# Substitutions in a nanobody directed at a Ferrimonas balearica protein

The target is a polyhydroxyalkanoic acid system family protein from Ferrimonas balearica, or possibly one domain of it. The site is largely helical, with a patch of leucine and phenylalanine side chains bordered by charged and polar residues, some from nearby loops and a strand. All structures and outcomes here are computed predictions, and none has been tested by experiment.

Target sequence: MGSIHIERSHDLSVAELDALVSDLSGQLAREYQLRVQRRGDMVHFSRNGARGTLLPGPSHLVITLELGFLLRPFRDGIHQAIERQLDALLG

Starting nanobody sequence: QVQLQESGGGLVQAGGSLRLSCAASGTIFSDSPSGWYRQAPGKERELVAGILSDGRTEYADSVKGRFTISRDNAKNTVYLQMNSLKPEDTAVYYCAVIQPLSPTSGRIITYWGQGTQVTVSS

Predicted complex (target, then binder):
Amino acid sequence: MGSIHIERSHDLSVAELDALVSDLSGQLAREYQLRVQRRGDMVHFSRNGARGTLLPGPSHLVITLELGFLLRPFRDGIHQAIERQLDALLG
Amino acid sequence: QVQLQESGGGLVQAGGSLRLSCAASGTIFSDSPSGWYRQAPGKERELVAGILSDGRTEYADSVKGRFTISRDNAKNTVYLQMNSLKPEDTAVYYCAVIQPLSPTSGRIITYWGQGTQVTVSS
Repeated sequence: MGSIHIERSHDLSVAELDALVSDLSGQLAREYQLRVQRRGDMVHFSRNGARGTLLPGPSHLVITLELGFLLRPFRDGIHQAIERQLDALLG
Repeated sequence: QVQLQESGGGLVQAGGSLRLSCAASGTIFSDSPSGWYRQAPGKERELVAGILSDGRTEYADSVKGRFTISRDNAKNTVYLQMNSLKPEDTAVYYCAVIQPLSPTSGRIITYWGQGTQVTVSS
């Protein structure tokens, strides 16, 4: 359907995790024209036609994105692009 | 690059009809999902009608049966036929076109028109 869900394990320190969350949030905002709002530990994303979250945890992080009708054809490409961005940041 | 020019808005009495047009410049319009959003004062912009490259369409529930989206690929133009207009349809209508930023990146870009006002009087 129009949903993306990514869970990644990590062994980052608190400082490394915070840097990754900031970098990834900025990249997603720029690449997909998303508004970003941080509330506590969770990052919320929104735009016309998409909403999502980034939830960092101590050993995992979780990204969700719900895509509206016009963006659904790009779901698999967006999913793979986010996976590549995570690979780059975690590698 | 893609530039979008909307036309066809205006003032109309309830029960009337309007046809909005969105002309796109560029070579990739026929492969790009396209649609119409609207924004009434104090409300969020909402998808009214969309059309995908394979011709599939979706409509907001509030406009089903009254509005029809169509596309003329030879003219690079997307249309919104609006029949049986209601005062609740009053809004600025925006055309949107979504295309890949490059063939391989998985990244996208959304182009928006400037908007055209539709006002439906009772």

In the starting model, binder Pro33 in CDR1, Leu52 in CDR2, and Ile98, Pro100 and Ile108 in CDR3 cover the target's hydrophobic patch of Phe69, Leu70, Leu71, Pro73 and Phe74. The nanobody framework also takes part, lying against target Asn48 and Leu70.

Trial 1. E58D, in CDR2, ranks about the same as the starting design and is not kept. Binder Glu58 rests against target Phe69 and forms a salt bridge with target Arg72. Aspartate, one methylene shorter, retains the ring contact but loses the salt bridge, which suggests that this ion pair contributes little.

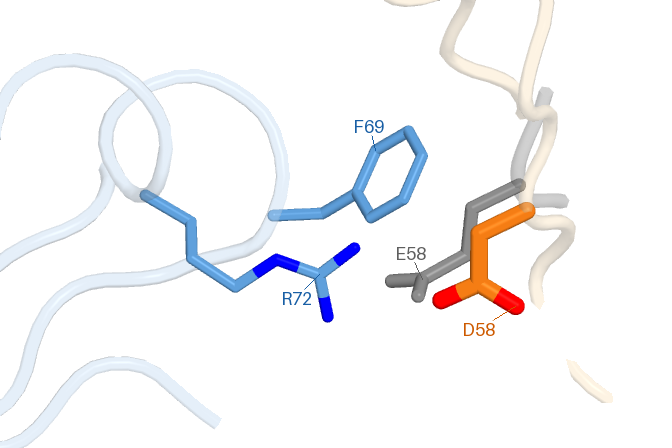
E58D is shown beside target Phe69 and Arg72, with the old side chain in gray, the new one in orange and target residues in blue. Only one of the repeated predictions is pictured each time, with dashes for its possible hydrogen bonds; only those that persist from model to model count as bonds in the text.

Trial 2. I109Y, in CDR3, leaves the ranking essentially unchanged. Binder Ile109 only grazes target Gln33, whereas tyrosine lies against it, and the backbone of binder Thr110 gains a hydrogen bond to the same residue. Added contact with this polar loop residue brings no evident benefit, and the starting design stands.

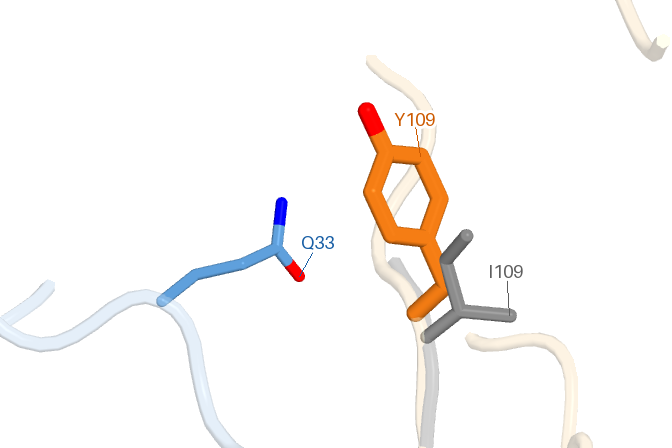
I109Y is shown with target Gln33.

Trial 3. T110D, in CDR3, is predicted to improve binding. Binder Thr110 hydrogen-bonds to Arg47 on the target's strand, and aspartate turns this into a salt bridge. Framework Leu47 of the binder also gains contact with target Phe69. Pairing a carboxylate with the positive arginine is the likely source of the gain, and Asp110 is carried forward.

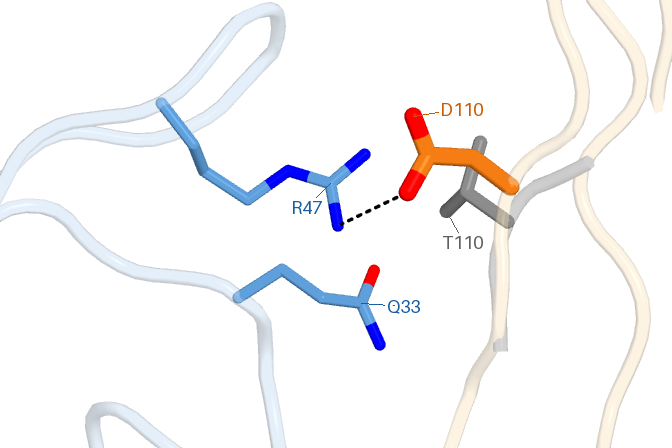
T110D is shown with target Gln33 and Arg47.

Trial 4. T104V, in CDR3, ranks level with the best design so far and is not adopted. Valine has nearly the shape of threonine, with a methyl in place of the hydroxyl. Either residue only brushes target Arg84, so the polarity of this side chain appears to matter little.

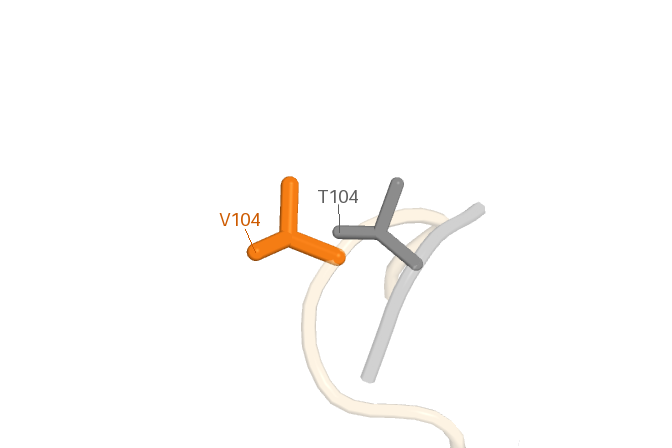
T104V is shown with no target residue close enough to be drawn.

Trial 5. G106Q+I108L, both in CDR3, makes no appreciable difference to the ranking. Binder Gln106 trades the glycine's backbone hydrogen bond to target Tyr32 for hydrogen bonds to target Glu31 and Arg84, and also leans on Glu31. Binder Leu108 stays against target Tyr32 and Phe74 and gains backbone hydrogen bonds with Glu31 and Gln33, but loses Leu71. Binder Leu47 also parts from target Phe69. The polar gains may offset the hydrophobic losses, and neither substitution is kept.

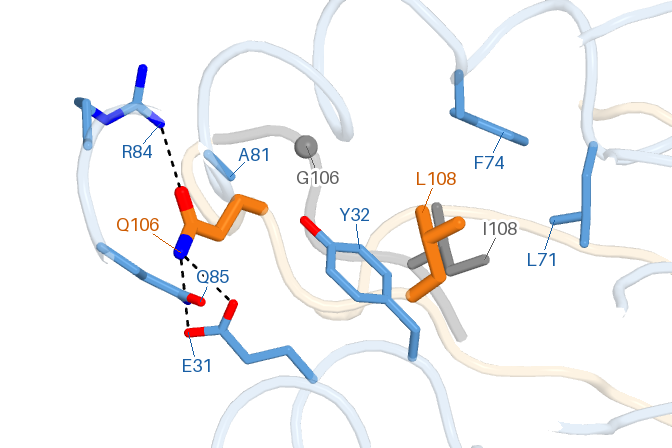
G106Q+I108L is shown among target residues including Glu31, Tyr32, Leu71, Phe74 and Arg84.

Trial 6. I108V+D110N, both in CDR3, comes out behind in the prediction and is dropped. The smaller valine at binder position 108 retains target Phe74 but no longer reaches Tyr32 or Leu71. Neutral Asn110 offers target Arg47 a hydrogen bond in place of the salt bridge. Binder Leu47 loses target Phe69, and binder Gly106 loses its bond to target Tyr32. Reduced packing and the missing charge are both plausible causes, and this trial cannot separate them.

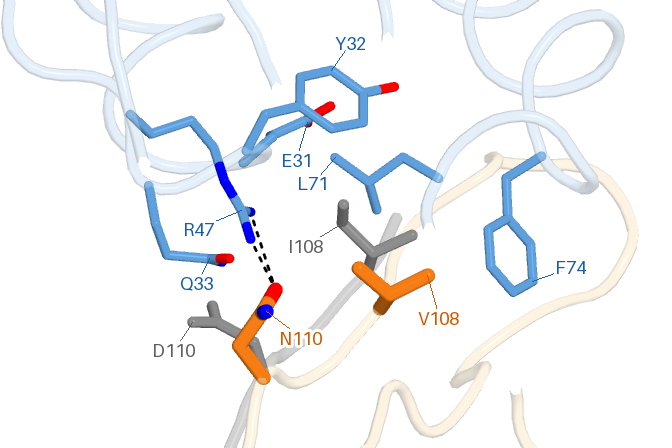
I108V+D110N is shown among target residues including Tyr32, Arg47, Leu71 and Phe74.

Trial 7. E58W, in CDR2, ranks far lower than the best design so far. Binder Glu58 lies against target Phe69 and pairs with Arg72, but the tryptophan variant cannot be placed reliably on the target, so its contacts are unknown. The bulky indole may not fit at this edge of the site. Glu58 stays.

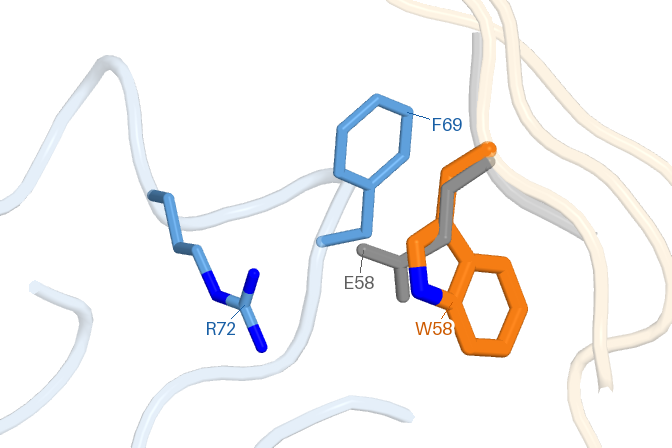
E58W is laid onto the earlier design's pose, beside target Phe69 and Arg72.

Trial 8. With R56K, in CDR2, the ranking holds about steady. Arginine and lysine are both long and positively charged, and each makes only glancing contact with target Phe69. A conservative exchange at the margin plausibly changes little, and the binder retains Arg56.

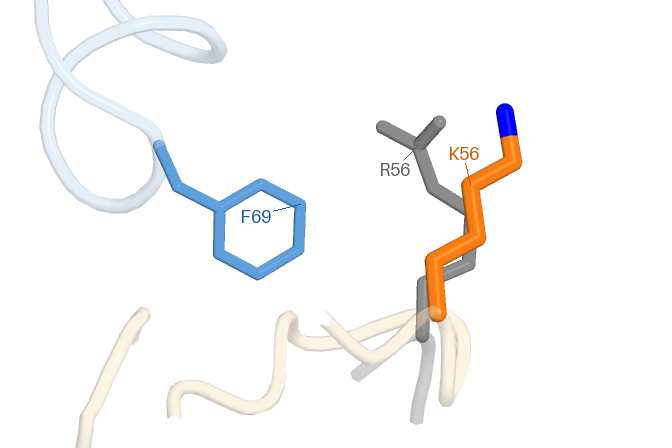
R56K is shown with target Phe69.

Trial 9. R56F, at the same position, is predicted to weaken binding and is discarded. The new ring settles against target Phe69, which arginine scarcely reaches, so the contacts do not explain the decline. Since lysine is tolerated, one possibility is that this peripheral position prefers a flexible, polar side chain.

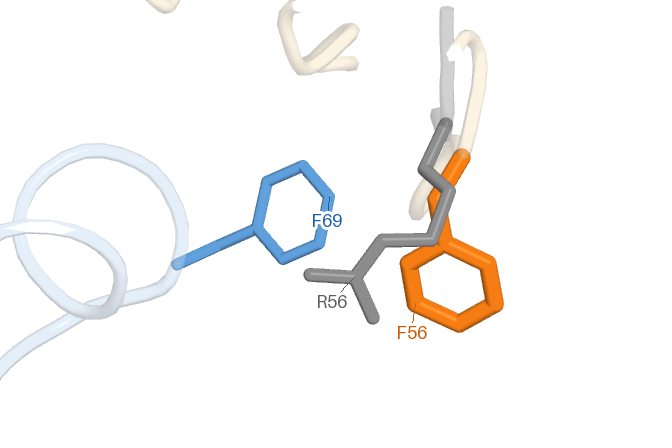
R56F is shown with target Phe69.

Trial 10. L52Q, in CDR2, comes out about even and is not kept. Binder Leu52 sits against target Phe69, Leu70 and Pro73. Glutamine gives up Leu70, keeps the other two and adds a hydrogen bond to the Phe69 backbone. That bond may roughly compensate for the lost hydrophobic contact.

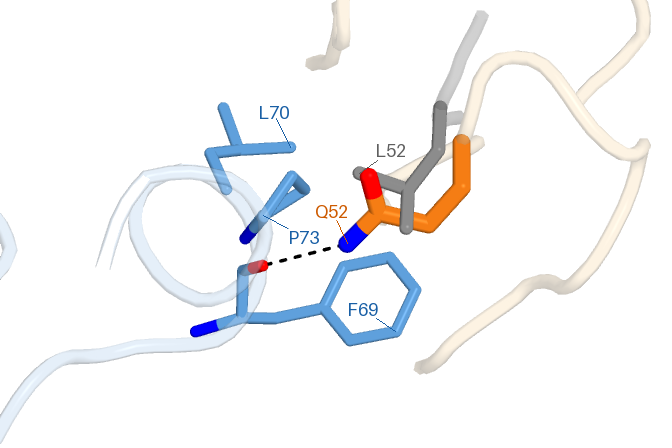
L52Q is shown with target Phe69, Leu70 and Pro73.

Trial 11. D110E, in CDR3, ranks worse than the best design so far. Glutamate still forms the salt bridge with target Arg47, but binder Ile108 loses contact with target Tyr32. Accommodating the extra methylene may displace the neighboring stretch of CDR3, implying that length matters here as well as charge. Asp110 is retained.

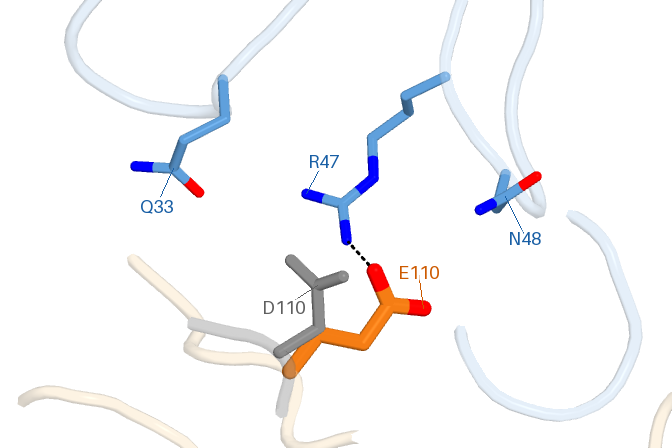
D110E is shown with target Gln33, Arg47 and Asn48.

Trial 12. P100L, in CDR3, comes out ahead in the prediction and is carried forward. Both proline and leucine contact target Phe74, and the differences appear elsewhere in the loop. Binder Ile108 gains a backbone-to-backbone hydrogen bond with target Glu31 while losing Leu71, and binder Gly106 loses its bond to target Tyr32. Leucine may fit Phe74 better, or removing proline's backbone constraint may let CDR3 settle differently. The new hydrogen bond is an incomplete explanation, since it also appears in trial 5 without a gain.

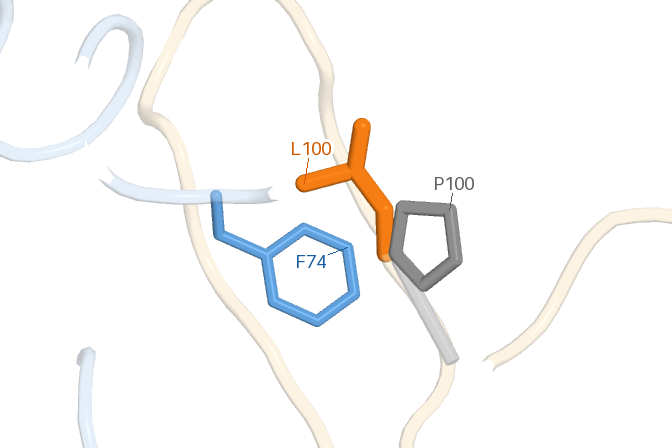
P100L is shown with target Phe74.

Trial 13. I109T, in CDR3, ranks higher and becomes part of the best design so far. Binder Ile109 has only marginal contact with target Gln33, and threonine has no persistent contact with the target, so the contacts leave the gain unexplained. A small polar residue may simply suit this part of the loop better than isoleucine.

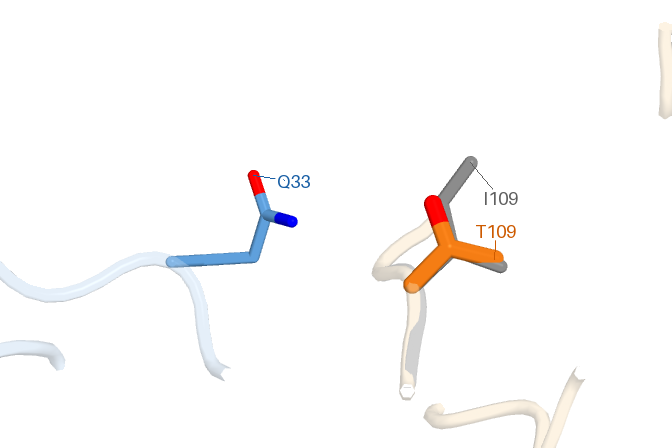
I109T is shown with target Gln33.

Trial 14. R56Q+G106Y, in CDR2 and CDR3 respectively, is predicted to strengthen binding, and both substitutions are kept. Binder Gln56 exchanges a faint contact with target Phe69 for a hydrogen bond to target Arg72, and removes a positive charge near that arginine. Where binder Gly106 only skims target Tyr32 and Ile78, tyrosine lies across Phe74, Gly77 and Ile78 on a target helix. Gly77 has no side chain, which probably leaves room for the ring. Binder Ile108 also regains target Leu71. Either substitution could account for the gain, as neither is tested alone.

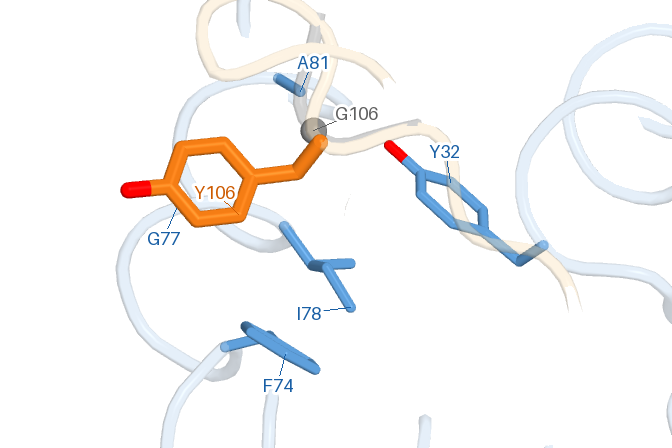
G106Y is shown with target Tyr32, Phe74, Gly77, Ile78 and Ala81.

Trial 15. I108H, in CDR3, is predicted to impair binding severely and is not kept. Binder Ile108 nestles against target Tyr32 and Leu71 while its backbone hydrogen-bonds to Glu31 and Gln33. Histidine keeps both packing partners and adds target Phe74 and a hydrogen bond to Arg47, but the backbone bonds disappear. Binder Tyr37 also loses target Asn48, and binder Ile98 loses target Leu71. The polar ring probably fits poorly in a space suited to an aliphatic side chain and disturbs its surroundings.

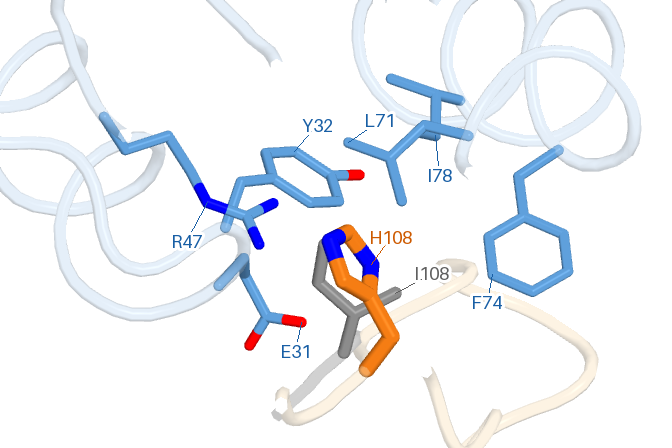
I108H is shown among target residues including Glu31, Tyr32, Arg47, Leu71 and Phe74.

Trial 16. E58M, in CDR2, comes out far behind in the prediction, so Glu58 stays. In the best design so far, binder Glu58 contacts target Phe69 without the earlier salt bridge. Methionine also contacts Phe69, but the nanobody shifts on the target and binder Ser105 loses a hydrogen bond to target Glu31. With aspartate tolerated and tryptophan strongly disfavored, the inference is that an acidic, or at least polar, side chain here helps maintain the orientation.

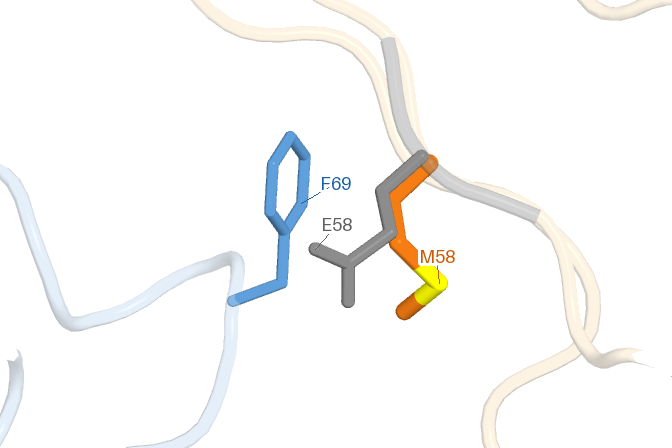
E58M is shown with target Phe69.

Trial 17. Y106F, in CDR3, ranks on a par with the best design so far, and Tyr106 is retained. Phenylalanine covers the same target residues as tyrosine, namely Phe74, Gly77 and Ile78. The ring therefore appears to supply the interaction, with little help from the hydroxyl.

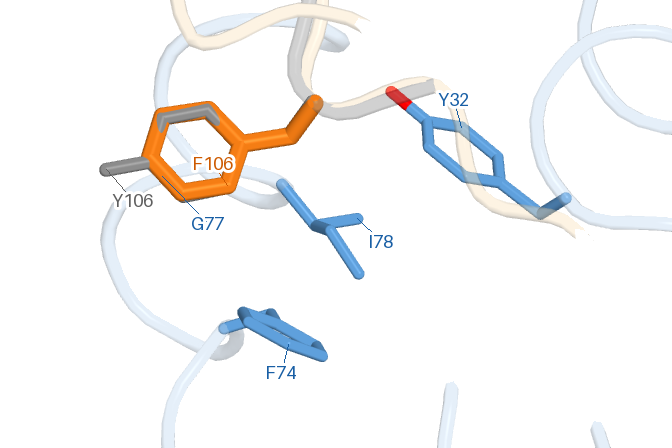
Y106F is shown with target Tyr32, Phe74, Gly77 and Ile78.

The best design overall is the one from trial 14, which carries R56Q+P100L+G106Y+I109T+T110D. It ranks far higher than the starting design, and its interface is predicted with confidence.

Final nanobody sequence: QVQLQESGGGLVQAGGSLRLSCAASGTIFSDSPSGWYRQAPGKERELVAGILSDGQTEYADSVKGRFTISRDNAKNTVYLQMNSLKPEDTAVYYCAVIQLLSPTSYRITDYWGQGTQVTVSS

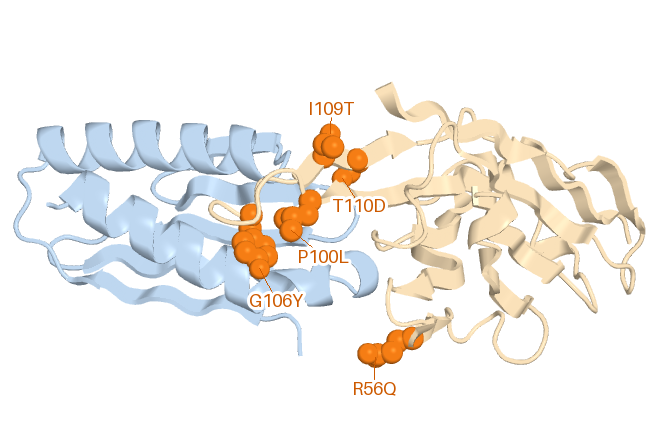
The final complex is shown with the target in pale blue, the binder in pale orange and the side chains that differ from the start as orange spheres.

Against this target, the predictions favor hydrophobic coverage of the patch around target Phe69, Leu70, Leu71 and Phe74. Binder Pro33, Leu52, Ile98, Leu100 and Ile108 supply it, while framework Tyr37, Leu47 and Trp112 between them rest on target Leu70 and Asn48. Leucine is preferred to proline at binder position 100. Position 108 appears to suit isoleucine or leucine, with its backbone bonded to target Glu31 and Gln33. At position 106, either tyrosine or phenylalanine extends the coverage to target Gly77 and Ile78, although the gain over glycine is seen only together with Gln56.

Around this core, the predictions favor polar binder residues: a short acidic side chain at 110 facing target Arg47, an acidic one at 58, threonine at 109, and a flexible polar one such as glutamine at 56 near target Arg72. They disfavor large hydrophobic residues at 58, phenylalanine at 56, histidine at 108, glutamate at 110, and valine at 108 combined with asparagine at 110. An added contact does not by itself raise the ranking, so each side chain is best judged together with its effect on neighboring contacts and on the nanobody's orientation.